Researcher: The target is a hemophore-related protein from Kocuria: MLPAPAISEARDSPAATGGSGNSADSSDPFGGMAAVTGPLTAAETCEHIDAFRANMPGNVSNDPAGAREAVAQLRSAAPQELSGNLRGMEQVLRNFENGNNPMQAVEGKMTGLTNQCRGLANR

The starting design is a 64-residue minibinder: SIRKELFEIAKEFARGNFNVDDRWNNFLEFYLISPELQRKAGGKISIKILWRIFEKALKEVRSQ

The predicted pose of the binder on its target:
């Protein structure tokens, strides 16, 4: 018997889509890389790299093709100065996926990416 | 051609503001970990040739 006078309420559209999809996410196996949709700064790109690394080696060993695709997605949004080394990371993941190198090669390239990111932070 | 393909890849590594020696080493490493590129090269692409390709890429990206 209490009809609410709420007929003038504006119904929110579905707002769950695309909230902050460019943020790094250490709880995601690929550090949020696969969800990146827009251009990133170098600092934002490096946060994704760090989050991805925090989940290694399991994220790569469990799904090497998915890892490669996530890095490709990150590279598409990354600044040009990181693009080459992200391409290199895609290649070591492809080599691992194909049985052509060990996990240590993937870890070595990740160390190189982290070193590049550390160099950017010191600027 | 393999040289044209390497030139396009080299431009990707040549972009950026950081140390040129580091950019060169990154391009060289990429070639060395890329068996598909090495097969296409057929033993005909020396490090000296890779450096010439990278030097050309540096000039190209500076003019952009």
């Amino acid at each position: 018997m209490l009809p609410a006078p709420a007929i003038s309420e504006a119904r929110d559209s579905p707002a769950a889509t695309g909230g902050s999809g460019n943020s790094a996410d250490s709880s995601d196996p690929f550090g949020g890389m696969a969800a990146v949709t827009g251009p990133l700064t170098a600092a934002e790109t490096c946060e994704h790299i760090d989050a991805f690394r925090a989940n290694m080696p399991g994220n790569v060993s469990n799904d090497p093709a998915g890892a490669r695709e996530a890095v490709a997605q990150l590279r598409s949004a990354a600044p040009q100065e990181l693009s080459g080394n992200l391409r290199g990371m895609e290649q070591v993941l492809r080599n691992f996926e194909n049985g052509n190198n060990p996990m240590q090669a993937v870890e070595g390239k990740m160390t190189g990416l982290t070193n590049q990111c550390r160099g950017l932070a010191n600027r | 051609s393999i040289r044209k393909e390497l030139f396009e890849i080299a431009k990707e590594f040549a972009r950026g503001n950081f140390n040129v020696d580091d950019r060169w080493n990154n391009f060289l490493e990429f070639y060395l970990i890329s068996p598909e590129l090495q097969r296409k090269a057929g033993g005909k692409i020396s490090i000296k040739i890779l450096w010439r390709i990278f030097e050309k890429a540096l000039k190209e990206v500076r003019s952009q």

Modeller: All the structures and binding outcomes here are computed predictions, not measurements.

Researcher: The first trial swaps the binder's glutamate 12 to asparagine. This helix 1 glutamate forms salt bridges with the target's Arg75 and Arg87, hydrogen-bonds to Ser83 and rests against Gly84. True or false: the swap is predicted to favor binding.

Modeller: False; predicted binding is about the same. The binder sits differently, however, with Asn12 against the target's Pro102 and hydrogen-bonded to Gln104, so this says little about asparagine in the original site. The starting design remains the current lead.

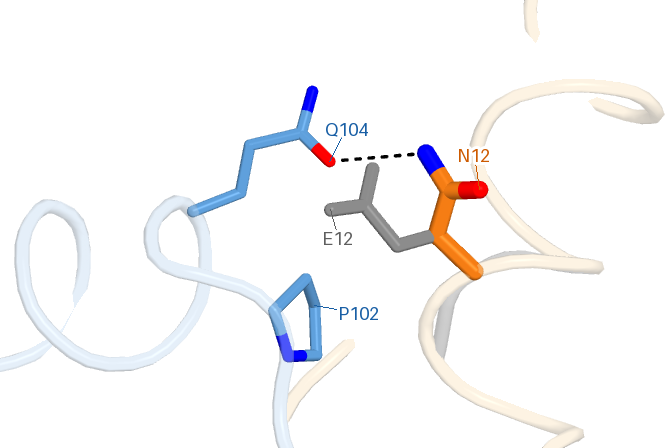
Glutamate 12 to asparagine near target Pro102 and Gln104, with the old binder overlaid on the new pose, the old side chain gray, the new one orange and target residues blue. Each close-up shows one of several predicted models, with close polar atoms joined by dashes; the discussion ignores those that don't recur across predictions.

Researcher: Loop residue Gly16 only grazes the target's Glu81. Would changing glycine 16 to histidine make the design bind less well?

Modeller: Yes, far less well in the prediction, with no reliable bound arrangement. The loop may need glycine's flexibility, or lack room for a ring.

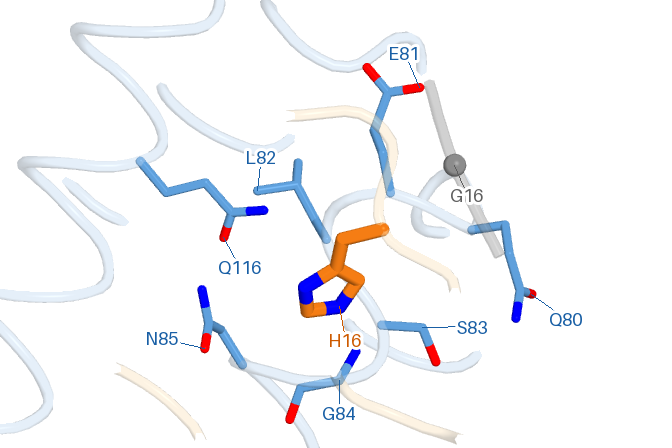
Glycine 16 to histidine, with target residues Gln80 through Asn85 and Gln116.

Researcher: Does swapping glutamate 12 to threonine, at the position that pairs with the two target arginines, improve binding?

Modeller: No, predicted binding declines sharply, and the binder has no clear placement. Threonine is short and neutral, so it probably cannot replace the salt bridges, and unlike asparagine it yields no convincing alternative pose.

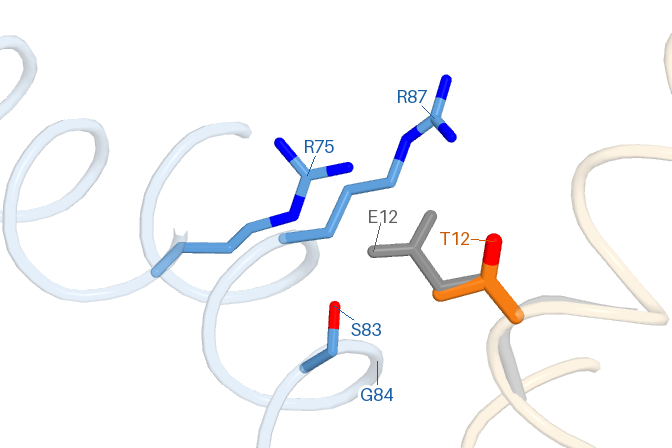
Glutamate 12 to threonine, overlaid beside target Arg75, Ser83, Gly84 and Arg87.

Researcher: Next come glutamate 29 to aspartate in helix 2 and glutamate 36 to serine in helix 3. Glu29 makes a salt bridge with the target's Lys109, and Glu36 a hydrogen bond with its Gln91. Is it correct that this variant outperforms the current lead?

Modeller: Incorrect; it is predicted to underperform badly, without a dependable pose. Aspartate keeps the charge but may fall short of Lys109, and serine may not reach Gln91. Either swap could be responsible.

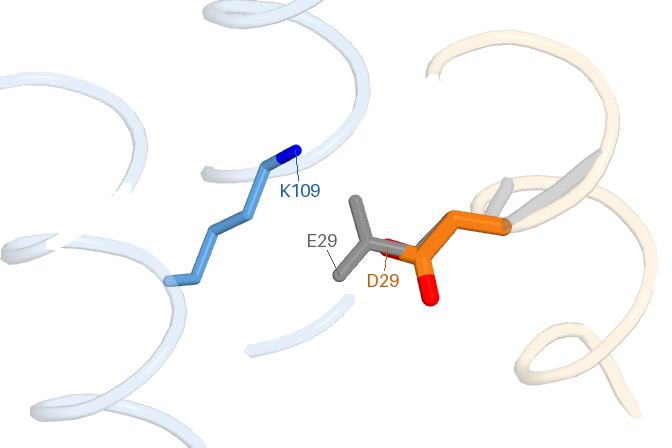
Glutamate 29 to aspartate, overlaid beside target Lys109.

Researcher: Ser34, in a binder loop, lies against the target's Gln91. True or false: serine 34 to leucine would favor binding.

Modeller: False; it is expected to disfavor binding strongly, and no trustworthy complex emerges. A branched, greasy side chain may be a poor fit for this turn beside a polar glutamine.

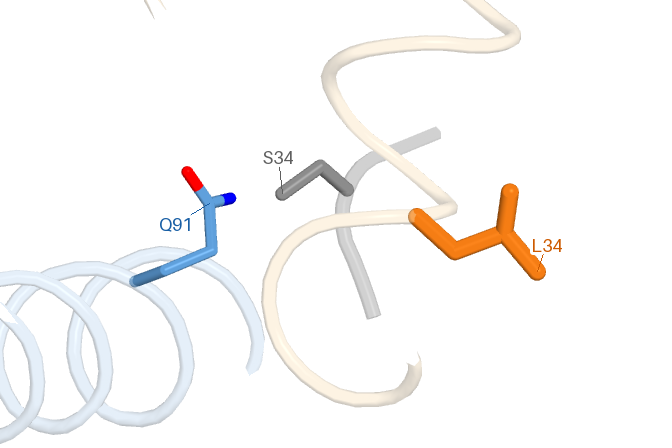
Serine 34 to leucine, overlaid beside target Gln91.

Researcher: Phe13 in helix 1 rests on the target's Gly84. Would the phenylalanine 13 to methionine variant bind less well than the current lead?

Modeller: Yes, predicted binding is much poorer and the placement uncertain. Glycine leaves the target's helix backbone exposed, and a flat ring plausibly covers that patch better than a flexible chain.

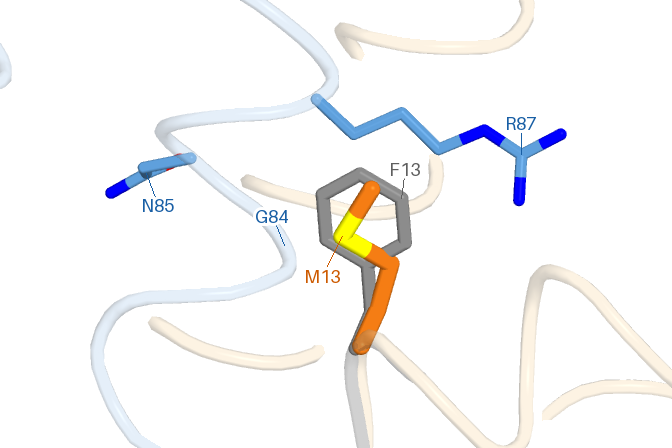
Phenylalanine 13 to methionine, overlaid beside target Gly84, Asn85 and Arg87.

Researcher: Tyr31 in helix 2 has no consistent contact with the target. Does tyrosine 31 to phenylalanine improve binding?

Modeller: Yes, predicted binding improves greatly, and this becomes the current lead. Phe31 makes no steady contact either, and the binder's Asn26 stops packing against the target's Asn85, so the contacts don't explain the gain. Removing the hydroxyl might help the binder's own helices fit together.

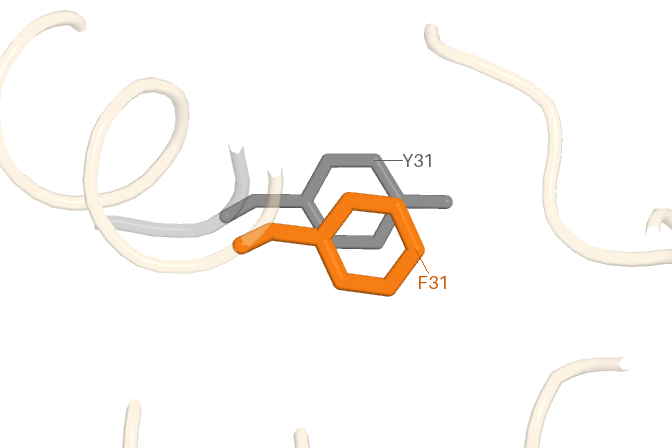
Tyrosine 31 to phenylalanine, with no target residue near enough to draw.

Researcher: Pro35, at the start of helix 3, lightly brushes the target's Gln91 and Asn95. Is it correct that proline 35 to isoleucine outperforms the current lead?

Modeller: Incorrect; it falls far behind in the prediction and has no well-defined pose. Proline may matter for shape, restraining the backbone where the loop enters the helix.

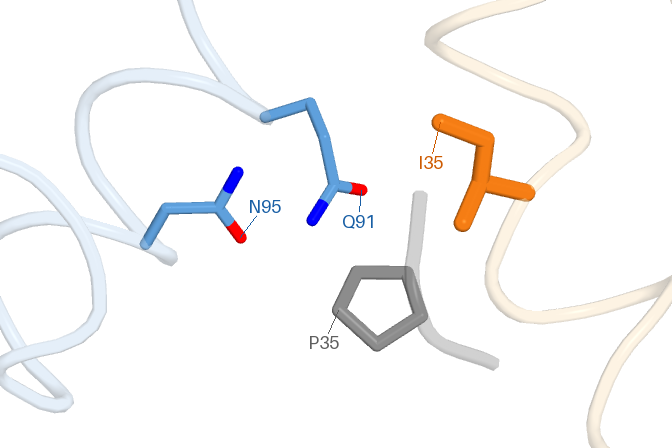
Proline 35 to isoleucine, overlaid beside target Gln91 and Asn95.

Researcher: This trial pairs phenylalanine 30 to leucine with tryptophan 51 to arginine. Phe30 in helix 2 lies across the target's Arg87, Gly88 and Gln91, while Trp51 in helix 4 has no lasting target contact. True or false: the pair would favor binding.

Modeller: True, by a wide predicted margin, and both swaps join Phe31 in the current lead. Leu30 touches Arg87 and Gln91 but not Gly88, and Arg51 has no steady target partner. The binder's Asn17 gains packing against the target's Gln116 and Leu120, while Glu12 loses its packing against Ser83 and Gly84. The smaller leucine may let the binder settle differently, but neither swap can be credited alone.

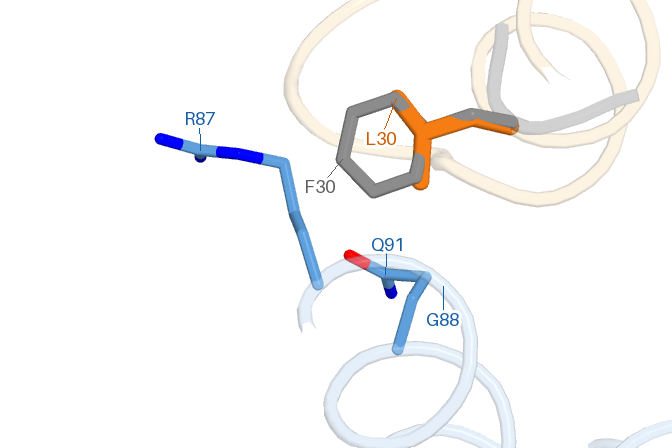
Phenylalanine 30 to leucine, with target Arg87, Gly88 and Gln91.

Researcher: Arg15 in helix 1 leans on the target's Gln80. Would the arginine 15 to threonine variant bind less well?

Modeller: Yes, far less well, as modelled. Thr15 still touches Gln80, but the binder's Asn17 loses its hydrogen bond to Gln116 and its packing against Gln116 and Leu120. Threonine branches close to the backbone and may disturb the helix end that positions the following loop.

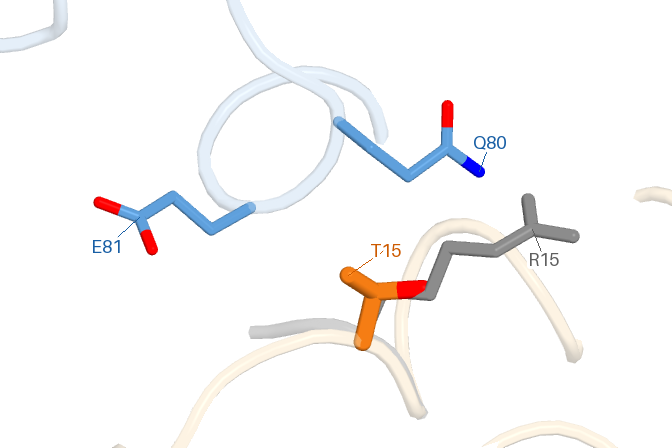
Arginine 15 to threonine, with target Gln80 and Glu81.

Researcher: In the current lead, Glu12 still pairs with the target's Arg75 and Arg87 and hydrogen-bonds to Ser83. Does glutamate 12 to alanine improve binding?

Modeller: No, computed binding drops steeply, leaving no credible pose. Alanine suits a helix, so the likely cause is losing the carboxylate that holds both arginines.

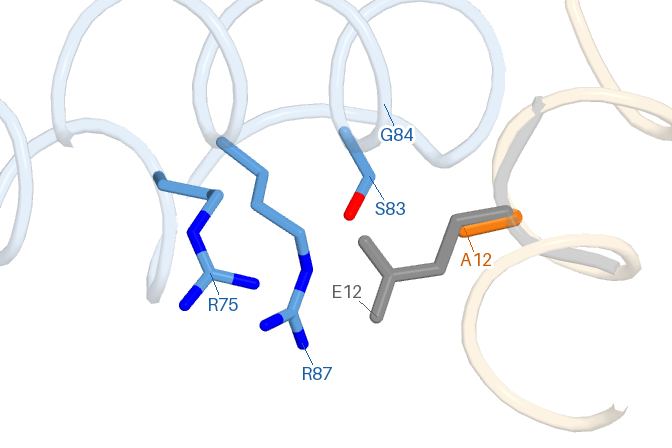
Glutamate 12 to alanine, overlaid beside target Arg75, Ser83, Gly84 and Arg87.

Researcher: Now glutamate 12 to arginine comes with asparagine 17 to aspartate. Glu12 has those same partners, and loop residue Asn17 hydrogen-bonds to the target's Gln116 and touches Leu120. Is it correct that this variant outperforms the current lead?

Modeller: Incorrect; it is predicted to do far worse and cannot be placed reliably. Arg12 would probably be repelled by the target's arginines, and Asp17 gives up a side-chain hydrogen-bond donor. Their effects can't be separated here.

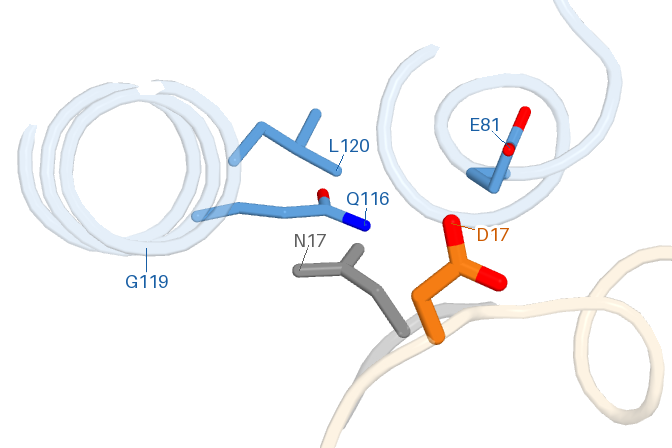
Asparagine 17 to aspartate, overlaid beside target Glu81, Gln116, Gly119 and Leu120.

Researcher: In helix 2, Asn26 hydrogen-bonds to the target's Asn85, while Ile33 touches Gln91 and has a backbone hydrogen bond with Asn95. True or false: asparagine 26 to glutamate plus isoleucine 33 to valine would favor binding.

Modeller: False; the prediction heavily disfavors the pair and gives no settled pose. A longer, charged residue at 26 might spoil the bond to Asn85, and valine is less suited to a helix, but neither is tested alone.

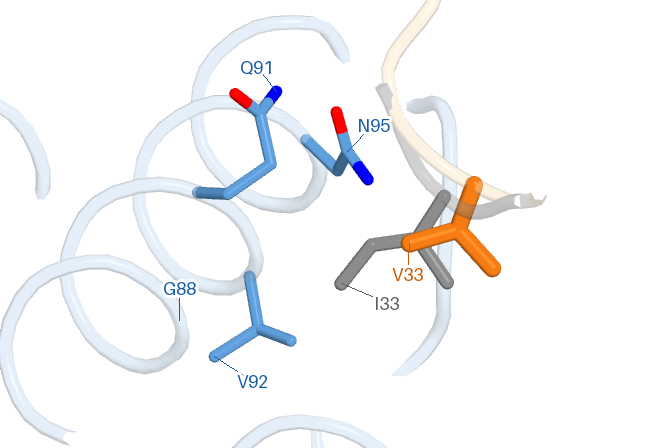
Isoleucine 33 to valine, overlaid beside target Gly88, Gln91, Val92 and Asn95.

Researcher: Loop residue Phe18 sits against the target's Gln116. Would the phenylalanine 18 to glutamate variant bind less well?

Modeller: No, it is predicted to bind better, and it becomes the current lead. Glu18 still lies against Gln116 and adds hydrogen bonds to it and to Asn85, although the binder's Asn17 stops packing against Gln116. Those two target amides probably favor a hydrogen-bond acceptor over a nonpolar ring.

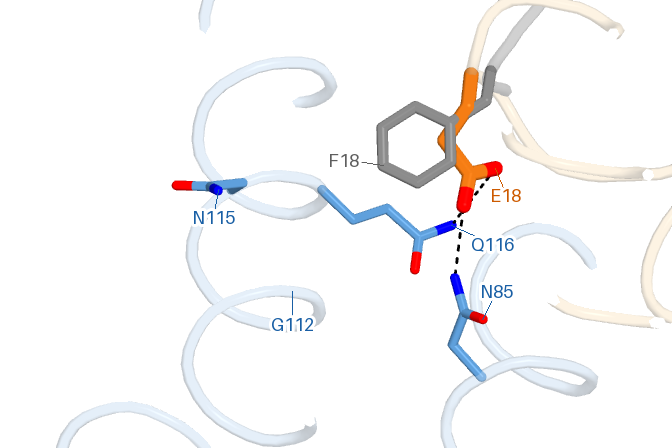
Phenylalanine 18 to glutamate, with target Asn85, Gly112, Asn115 and Gln116.

Researcher: Ser34 still touches the target's Gln91. Does serine 34 to asparagine improve binding?

Modeller: No, predicted binding is on a par, so serine stays. Asn34 keeps the contact and adds a hydrogen bond to Gln91, and the binder's Arg15 gains one to Gln80. Exposed hydrogen bonds compete with water and may add little. Since the similarly sized leucine fares badly in the starting design, polarity seems to matter more than size here.

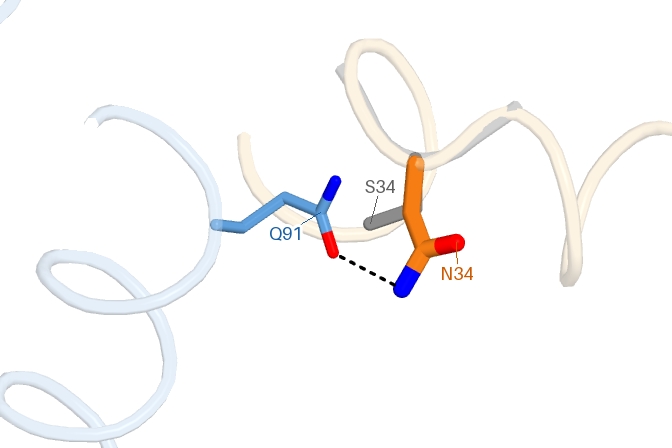
Serine 34 to asparagine, with target Gln91.

Researcher: Ile33 rests against the target's Gln91 and has that backbone bond with Asn95. Is it correct that isoleucine 33 to glutamate outperforms the current lead?

Modeller: Incorrect; predicted performance is level, and the swap isn't kept. Glu33 loses the Gln91 packing but retains the backbone bond, and Arg15 again gains a hydrogen bond to the target's Gln80. The backbone may count for more than the side chain at 33.

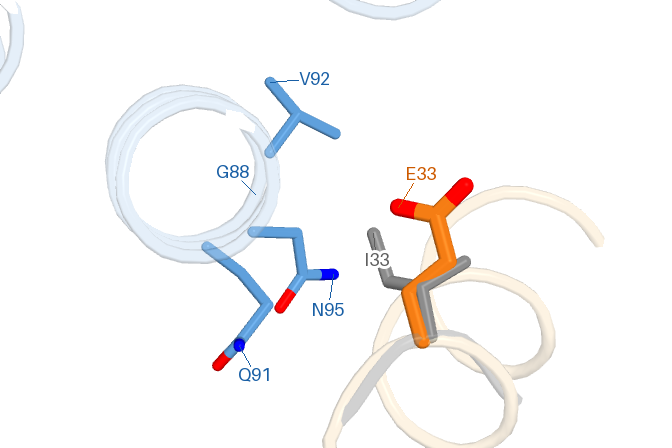
Isoleucine 33 to glutamate, with target Gly88, Gln91, Val92 and Asn95.

Researcher: Take glutamate 12 to leucine with isoleucine 33 to leucine. Glu12 bridges the target's Arg75 and Arg87, and Ile33 meets its Gln91 and Asn95. True or false: these swaps would favor binding.

Modeller: False; expected binding is far poorer, with no convincing placement. Losing the salt bridges is a plausible cause, given alanine and threonine at 12, though Leu33 could contribute.

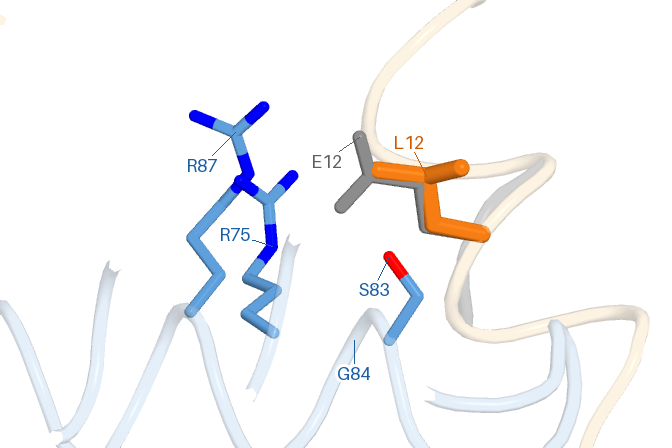
Glutamate 12 to leucine, overlaid beside target Arg75, Ser83, Gly84 and Arg87.

Researcher: Glu29 pairs with the target's Lys109. Would the glutamate 29 to lysine variant bind less well than the current lead?

Modeller: Yes, much less well by prediction. Lys29 finds no stable target contact, Glu12 loses its salt bridge to the target's Arg75, and Phe13 loses contact with its Asn85. Repulsion from Lys109 may shift the binder enough to disturb helix 1 too.

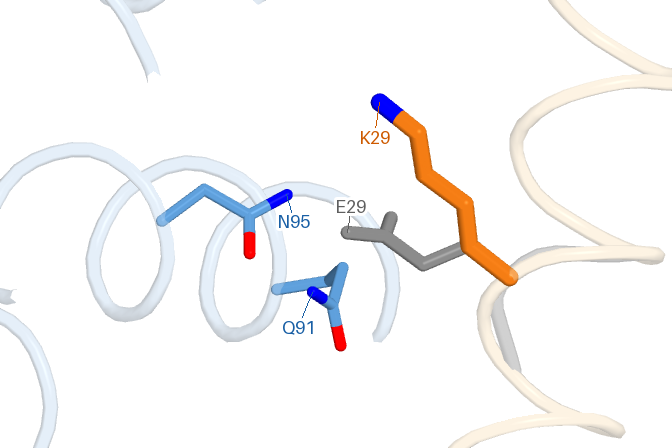
Glutamate 29 to lysine, overlaid beside target Gln91 and Asn95.

Researcher: Which design is best overall?

Modeller: The one carrying tyrosine 31 to phenylalanine, phenylalanine 30 to leucine, tryptophan 51 to arginine and phenylalanine 18 to glutamate. It has a confidently modelled interface and is predicted to bind far better than the start: SIRKELFEIAKEFARGNENVDDRWNNFLELFLISPELQRKAGGKISIKILRRIFEKALKEVRSQ

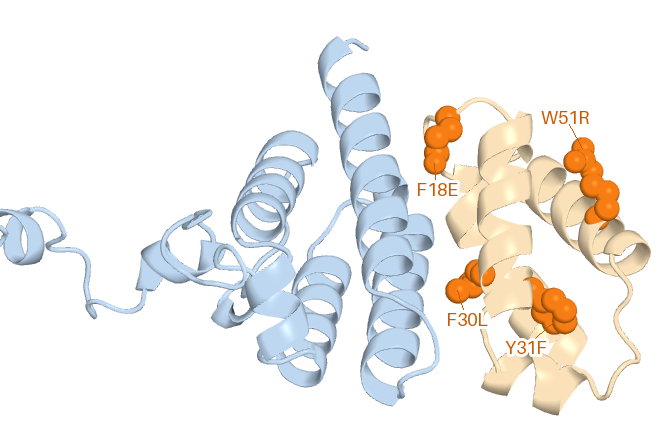
The final complex, with the target pale blue, the binder pale orange and side chains that differ from the start as orange spheres.

Researcher: What does this target want from a binder?

Modeller: The predictions favor glutamates facing its positive charges: Glu12 for the target's Arg75 and Arg87, and Glu29 for its Lys109. They favor hydrogen-bonding partners for its amides, with Asn17 and Glu18 meeting Gln116, and Glu18 and Asn26 meeting Asn85. For packing, they favor the Phe13 ring over the target's Gly84 and Asn85, Arg15 against Gln80, and the aliphatic Ile9 and Leu30 along Arg87. Away from the interface they prefer Phe31 to tyrosine, while Leu30 and Arg51 are supported only as a pair.

Binder position 33 tolerates glutamate, and 34 suits a small polar residue. The predictions argue against leucine at 34, threonine at 15, a positive charge at 29, and bulky replacements for Gly16 or Pro35. They also discourage giving up Glu12, since only asparagine holds level there, and it does so in a different pose.